User: The target is an NAD(P)-binding domain-containing protein from Helotiales, with this sequence: MHFLILGASGRTGSLVLAEALSQNHTVTALARNPSSIPEAPGLTVIKGTPSSSSDLTTVFTTGPKIDAVLVTLSSSRASDSPFAASTSPPDFLKNVISTVTQSMAAHGVKKIVYMSAFGVGSSNGALWLPMRLLINNSTMGKVGFQDHAAAEEVLKASGLEYSVVRSAMLKEGEKKSVVEYGAEGKGMGHLPGCTRKSVAGFMVELAERKKWENKVAVICN

The starting design is a 64-residue minibinder: LEEELERIARDKREFKKLMVEAARLEADKGLSPEERERRIERLTKSVKEVAERLDESYDKVAKQ

Predicted complex (target, then binder):
């Protein structure tokens, strides 16, 4: 299959790229800075931004037909502190996903896999109380998770085949099987985690599915 | 700048104390549902107050 990866230079996005190539898929990566993505067989890097309809048109009309779009974009903050000021434009993920889904519809690309987070939308109430209070009262939650929630709503209204992956806390480690906890994530422990490699493997697995099935899944391992 | 960084450090320590209190509250199986909810509401008010100070301090640091 041939995938478009958005966010391929990020910590999880680079692992989604590696996973897709290891499974003998080919990839187009759209990146503002192509040099941030190492060259590899089966990889085409196009300079641009998913905020640009014209850049997306170039991606969808040149090269192999794109079978699925995999998104690992997130908003950014000034530091790793959950309270650090946002450095992304307002509604960054919402607006990018609106542009991407409209471009997908215009070019007959039907399948999208989106990396969200556990605690977004209907999964907020399943968070362990300390984590829920931290997220709901910090920039990470008030800006970052709310932007993910808005992007998820755009996906649900898009008419596309969407999969939303609400990953538990990302950590480093080996690729392992994930456990799915439905859209709400009830029944997980206090501080569930998921290795970035496992999220990457799960996203590629979802992109490979042939049956149309819309999914929202909280995952951990 | 040094004063705002010290305020951030102090308020982060206070926030951590509130998180420990939240963990203890959720683990306390002896509370009635009504008493648990009342304590969660009081704790949430304290968390919001500390978070507002942190937001203000981080905004000031971002502006210099």
């Amino acid at each position: 299959m041939h995938f478009l990866i958005l966010g391929a230079s990020g910590r999880t996005g680079s692992l989604v790229l590696a996973e897709a190539l290891s499974q003998n898929h080919t990839v187009t990566a759209l990146a503002r800075n192509p040099s941030s993505i190492p060259e590899a067989p089966g990889l085409t890097v196009i300079k641009g931004t998913p905020s640009s309809s014209s850049d997306l048109t170039t991606v969808f009309t040149t090269g192999p037909k794109i079978d699925a779009v995999l998104v690992t974009l997130s908003s950014s903050r000034a530091s790793d502190s959950p309270f650090a000021a946002s450095t992304s434009p307002p509604d960054f993920l919402k607006n990018v996903i609106s542009t991407v889904t409209q471009s997908m519809a215009a070019h007959g690309v039907k399948k999208i896999v989106y990396m969200s987070a556990f605690g977004v939308g209907s999964s907020n109430g399943a968070l362990w109380l300390p984590m829920r209070l931290l997220i709901n009262n910090s920039t990470m939650g008030k800006v970052g998770f709310q932007d993910h929630a808005a992007a998820e709503e755009v996906l649900k209204a898009s008419g596309l085949e969407y999969s939303v992956v609400r990953s538990a806390m990302l950590k480093e480690g080996e690729k392992k099987s994930v456990v799915e906890y439905g859209a709400e994530g009830k029944g997980m422990g206090h501080l569930p985690g998921c290795t970035r490699k496992s999220v990457a493997g799960f996203m590629v697995e979802l992109a490979e599915r042939k049956k149309w099935e819309n999914k929202v899944a909280v995952i951990c391992n | 700048l040094e004063e705002e960084l010290e305020r951030i450090a102090r308020d982060k320590r206070e926030f951590k104390k509130l998180m420990v209190e939240a963990a203890r509250l959720e683990a306390d199986k002896g509370l009635s549902p009504e008493e648990r909810e009342r304590r969660i509401e009081r704790l949430t008010k304290s968390v919001k107050e500390v978070a507002e100070r942190l937001d203000e301090s981080y905004d000031k640091v971002a502006k210099q």

Where do they meet?

Model: Nothing here is measured in a lab: the structures and the effect of each swap are all computed predictions. The binder lays two helices across a largely hydrophobic patch. On its first helix, F15 rests against target F83 and L134, while M19, A22 and A23 cover target W128, L129, P130 and L133. Binder E26 hydrogen-bonds to target W128 and the backbone of L129.

On the second helix, I40 meets target L129, and L43, T44, V47 and A51 run along target L133 and N137. Binder D55 forms a salt bridge with target K142, and binder L54 and Y58 lie against the target loop bearing S81, F83 and A84.

User: How would binding shift if the binder took on K48→R + D55→Q?

Model: It is predicted to strengthen, and this mutant becomes the parent, the design that further swaps build on. Both positions are on the second helix. R48 only grazes target N137, as the lysine does, while position 55 trades its salt bridge with target K142 for a hydrogen bond to T139. A neutral side chain may suit this spot better than a charged one, though the swaps come together and neither can take sole credit.

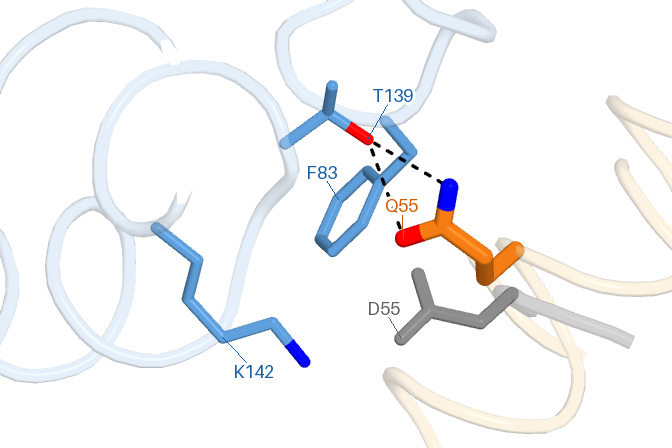
Binder D55→Q beside target F83, T139 and K142, with the old side chain gray, the new one orange and target residues blue. Here and below, any dashes link polar atoms that lie close in one sampled model; only those that persist from model to model count as bonds in the text.

User: Is the A23→L mutant predicted to bind more strongly?

Model: No, it is predicted to bind far more weakly. On the first helix, alanine and leucine both lean on target W128, so the contacts alone don't explain the loss. Possibly the helix sits so close to the tryptophan ring that only a small side chain fits comfortably. The parent keeps A23.

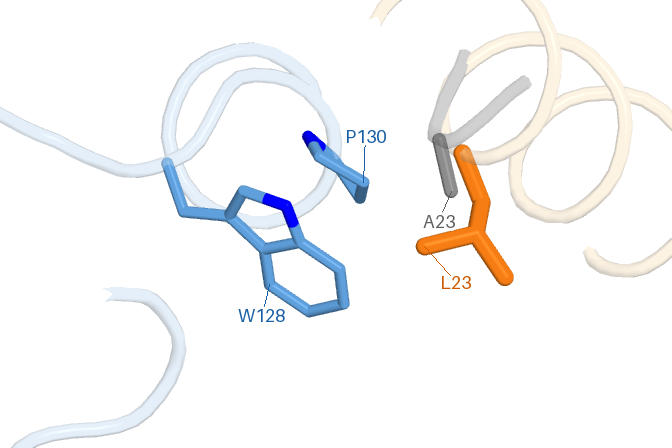
Binder A23→L beside target W128 and P130.

User: Does M19→L + R48→Y favour binding or disfavour it?

Model: It strongly disfavours it in the prediction, so the parent stands. The binder adopts a different pose. Where M19 lies against target P130 and L133, L19 meets F83, L133 and L134, and position 48 goes from brushing target N137 to brushing P82 and L134. Branched leucine may be unable to follow the path of flexible methionine, but the bulky tyrosine could also be responsible.

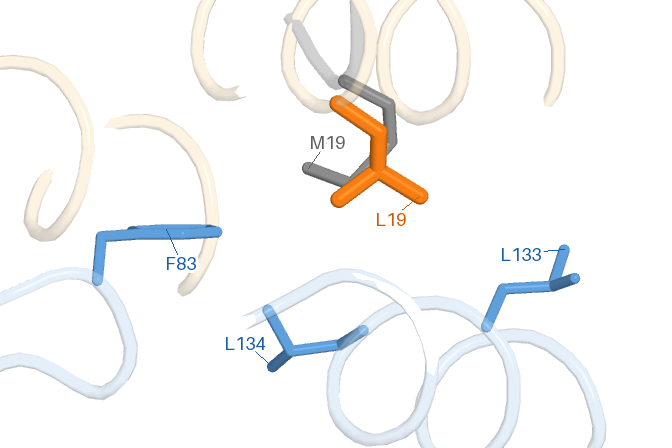
Binder M19→L with target F83, L133 and L134, the old binder overlaid on the new pose.

User: Would Q55→I make the binder better?

Model: Probably, yes: predicted binding improves. The glutamine's hydrogen bond to target T139 gives way to isoleucine packing against F83 and S138. Target F83 already meets binder F15, L54 and Y58, so the isoleucine plausibly extends a hydrophobic cluster, which may be worth more than a hydrogen bond that water can also supply. The parent now carries R48 and I55.

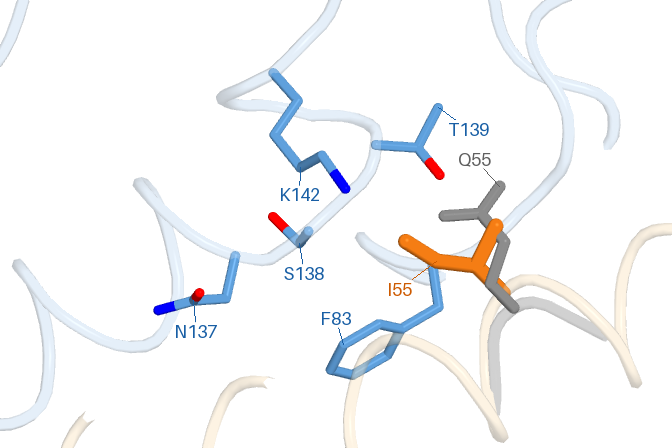
Binder Q55→I among target F83, S138, T139 and K142.

User: What would E26→L + V47→T do to binding?

Model: It is expected to weaken sharply, and both swaps are dropped. In the parent, E26 hydrogen-bonds to target W128 and the L129 backbone, and V47 sits against target L133 and N137. The mutant cannot be placed reliably, so its contacts are unknown. Leucine's side chain cannot make those hydrogen bonds, and threonine brings a hydroxyl to a partly greasy contact; either could do harm.

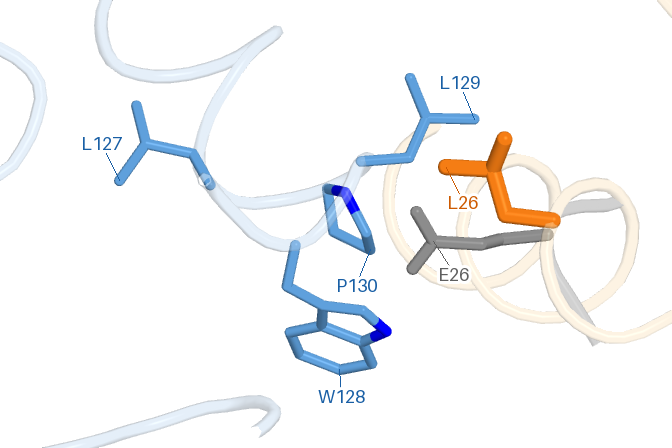
Binder E26→L near target W128, L129 and P130, the mutant overlaid on the parent's pose.

User: Is R53→E + D59→E predicted to tighten binding?

Model: No, it appears comparable, and the parent is unchanged. On the second helix, position 53 has no lasting contact with the target as either residue, and position 59 only skims target A85 before and after. Reversing one charge and lengthening an acid probably matter little so far from the main contacts.

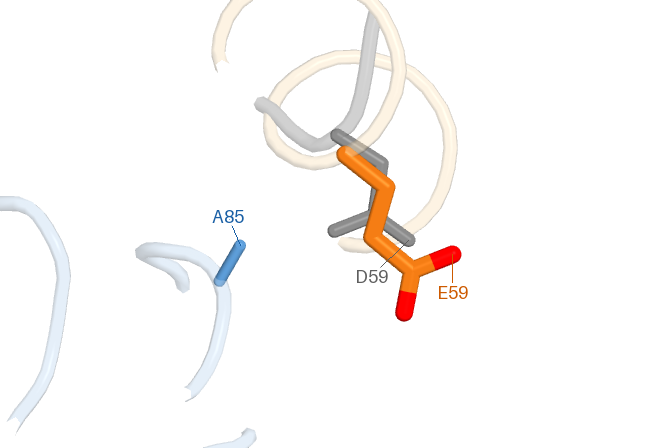
Binder D59→E beside target A85.

User: Does E6→R help binding or hinder it?

Model: Neither, going by the prediction. Position 6 lies early in the first helix, where neither glutamate nor arginine holds a contact with the target, so the reversed charge presumably has little to act on. The parent keeps E6.

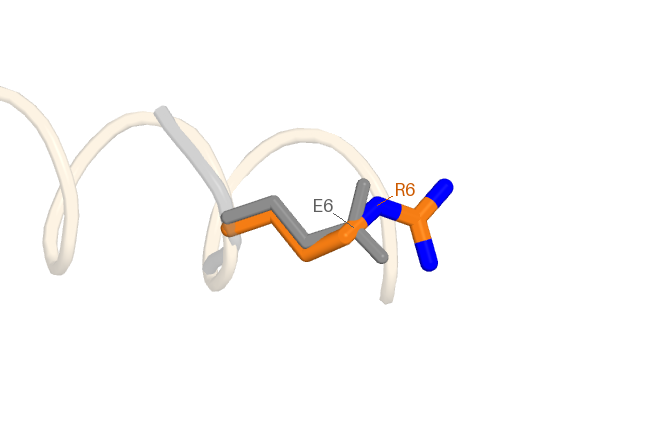
Binder E6→R, with no target residue near enough to draw.

User: Would A22→P + L25→I improve the binder?

Model: Probably not; it is predicted to be much worse and is set aside. In the parent's first helix, A22 nestles against target L129 and P130, and L25 just reaches L129. The mutant sits differently, with P22 against target W128 and L191, and I25 making no consistent contact. Proline lacks the backbone hydrogen a helix needs and may distort this one, although its effect is not separated from the isoleucine's.

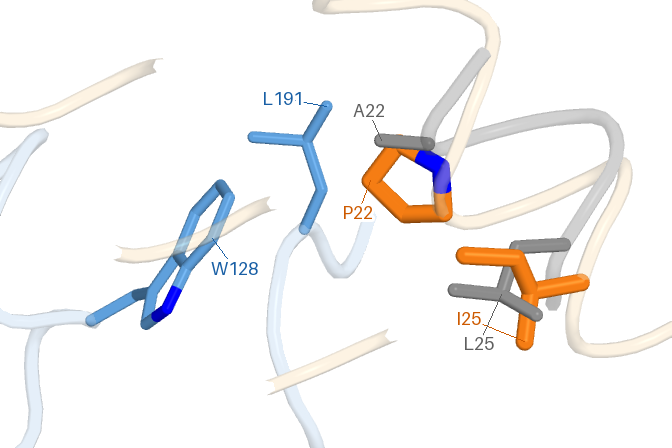
Binder A22→P + L25→I with target W128 and L191, the old binder overlaid on the new pose.

User: How would binding shift with I55→Y + D59→I?

Model: It would likely weaken a great deal, by the prediction. The packing of I55 against target F83 and S138 is lost, leaving Y55 in only glancing contact with F83, A85 and T139. Position 59 skims target A85 either way. That suggests a large ring fits poorly where isoleucine fits well, though the swap at 59 may contribute. The parent retains I55 and D59.

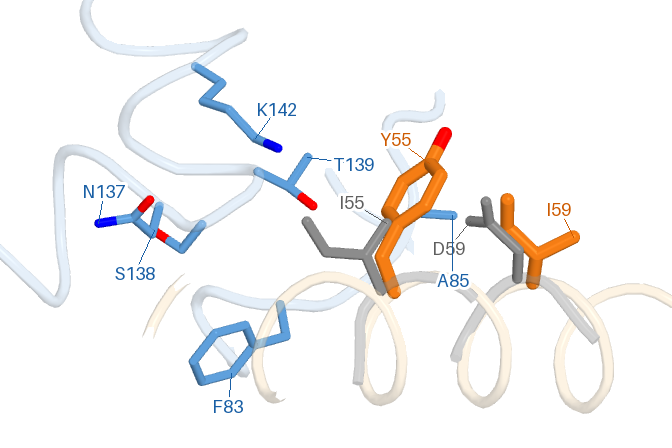
Binder I55→Y + D59→I near target F83, A85, S138 and T139.

User: Is the E26→Q + A51→Q mutant predicted to bind more strongly?

Model: No, its predicted binding is far weaker, so the parent stays. There is no trustworthy placement to compare with the parent's, where E26 bonds to target W128 and L129 and A51 lies against target N137. An amide at 26 may accept hydrogen bonds less well than a carboxylate, and glutamine may be too long for the space at 51. This mutant cannot distinguish the two explanations.

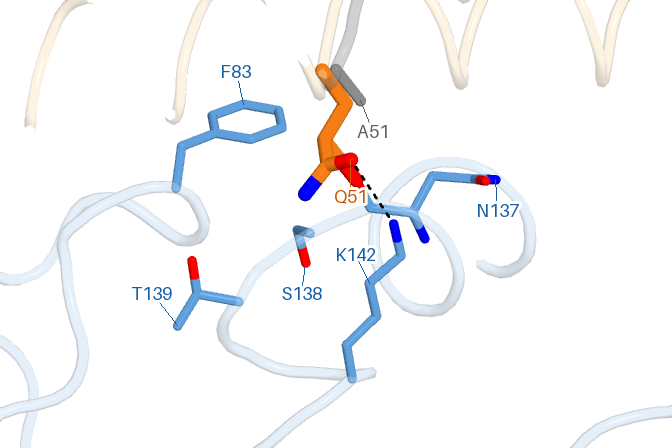
Binder A51→Q near target F83, N137, S138 and T139.

User: Does V47→I favour binding or disfavour it?

Model: It is computed to disfavour it heavily, and V47 stays. Valine, on the second helix, rests on target L133 and N137, whereas isoleucine ends up against W128 and P130 in a different pose. The swap adds just one carbon, which suggests that the original fit leaves very little spare room.

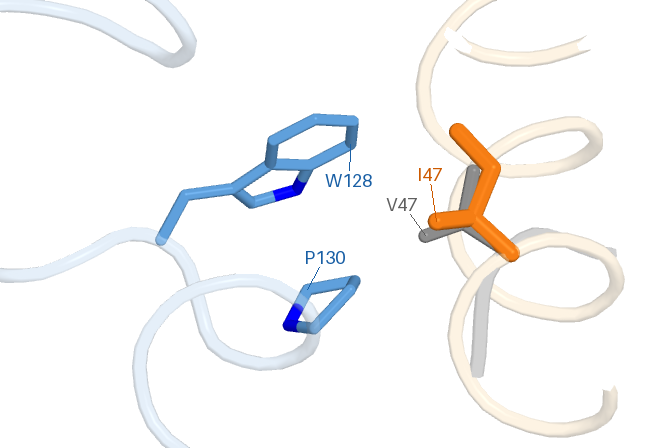
Binder V47→I with target W128 and P130, the old binder overlaid on the new pose.

User: Would A22→S + L43→V make a better binder?

Model: Probably not; it looks far worse in the prediction and is not kept. The parent's A22 touches target L129 and P130, and its L43 touches target L133, while the mutant's position is uncertain. Serine adds polarity against a nonpolar surface, and valine has less reach than leucine. Both also favour helices less than the residues they replace, so either might loosen the fit.

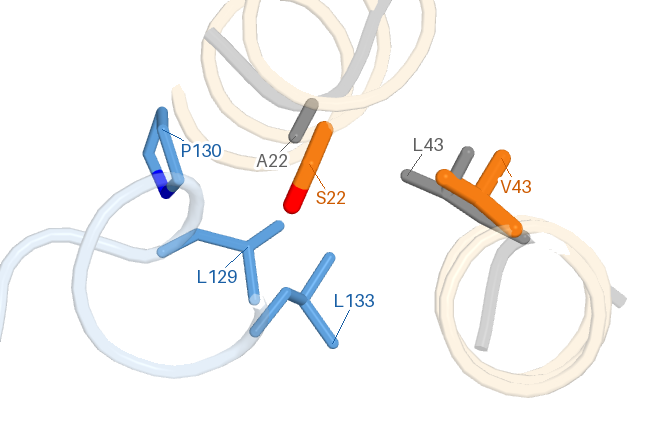
Binder A22→S + L43→V near target L129, P130 and L133, the mutant overlaid on the parent's pose.

User: How would binding respond to E26→D?

Model: It is predicted to stay about the same, and the parent keeps E26. The shorter aspartate still hydrogen-bonds to target W128 and lies against L129, but loses the bond to the L129 backbone. That bond therefore seems dispensable, at least while an acid still reaches the tryptophan.

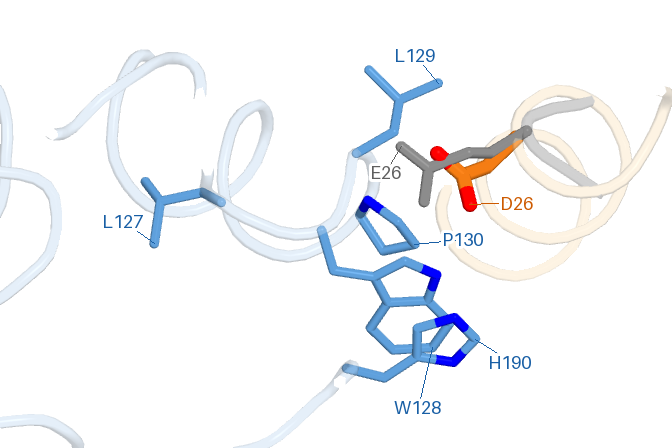
Binder E26→D near target W128, L129, P130 and H190.

User: Is A22→G + E26→M predicted to strengthen binding?

Model: No, binding is expected to be much weaker, and the parent stands. No dependable bound arrangement emerges. Glycine removes the methyl group that meets target L129 and P130 and makes a helix more flexible, while methionine is a poor substitute for an acid bonding to target W128. Either change could account for the loss.

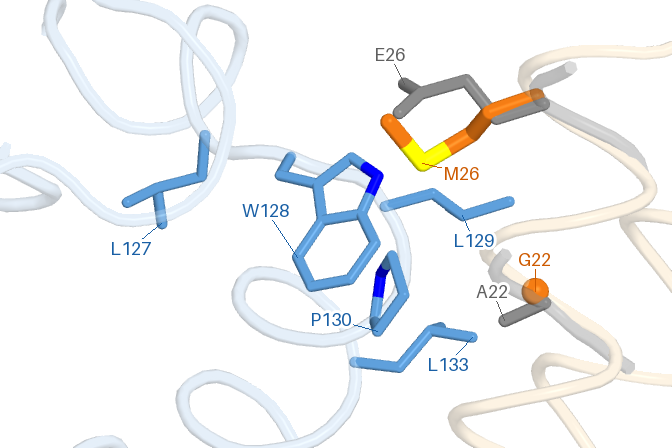
Binder A22→G + E26→M near target W128, L129, P130 and L133, the mutant overlaid on the parent's pose.

User: Does F15→L + A51→V work for binding or against it?

Model: Strongly against it, as modelled, so neither swap is kept. In the parent, F15 lies against target F83 and L134, and A51 against target N137; the mutant has no clear placement. Leucine may fill the aromatic ring's space poorly, and valine may crowd N137, but their separate effects are unknown.

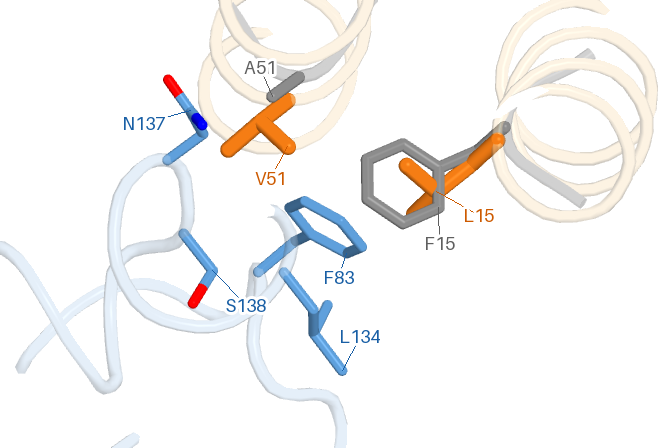
Binder F15→L + A51→V near target F83, L134, N137 and S138, the mutant overlaid on the parent's pose.

User: Which design comes out best overall?

Model: The parent carrying K48→R + D55→I relative to the start. It is predicted to bind far better than the starting design, with a confidently modelled interface. Its sequence is: LEEELERIARDKREFKKLMVEAARLEADKGLSPEERERRIERLTKSVREVAERLIESYDKVAKQ

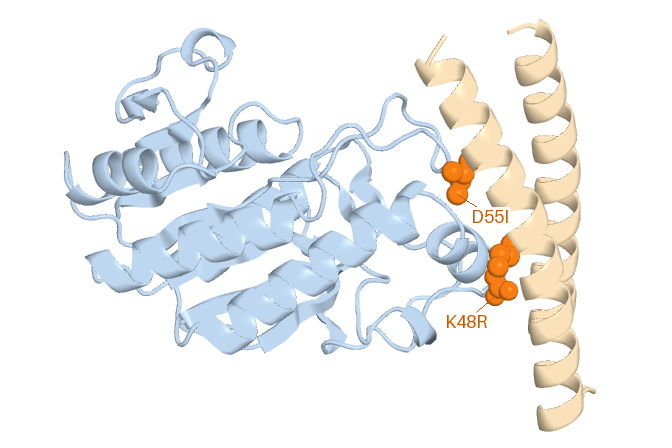
The whole final complex, with the target pale blue, the binder pale orange and the side chains from K48→R + D55→I as orange spheres.

User: What does this target want from a binder?

Model: The predictions favour closely fitted hydrophobic packing in two neighbouring areas. Around target F83, the binder presents aromatic F15 and Y58, the latter also hydrogen-bonding to target S81, alongside aliphatic L54 and I55. Isoleucine at 55 is the one gain traced to a single swap. Along the target stretch from W128 to N137, the favoured design has flexible M19, small A22, A23 and A51, and mid-sized L43, T44 and V47. An acid at binder position 26, either glutamate or aspartate, bonds to target W128.

The clearest thing to avoid is extra bulk at binder positions 23 and 47. The predictions also argue against losing the acid at 26, replacing A22, enlarging A51, trimming F15 or L43, or placing leucine at 19, threonine at 47 or tyrosine at 55, though that evidence comes only from paired swaps. Charge reversals away from the interface, at binder positions 6 and 53, appear to make little difference.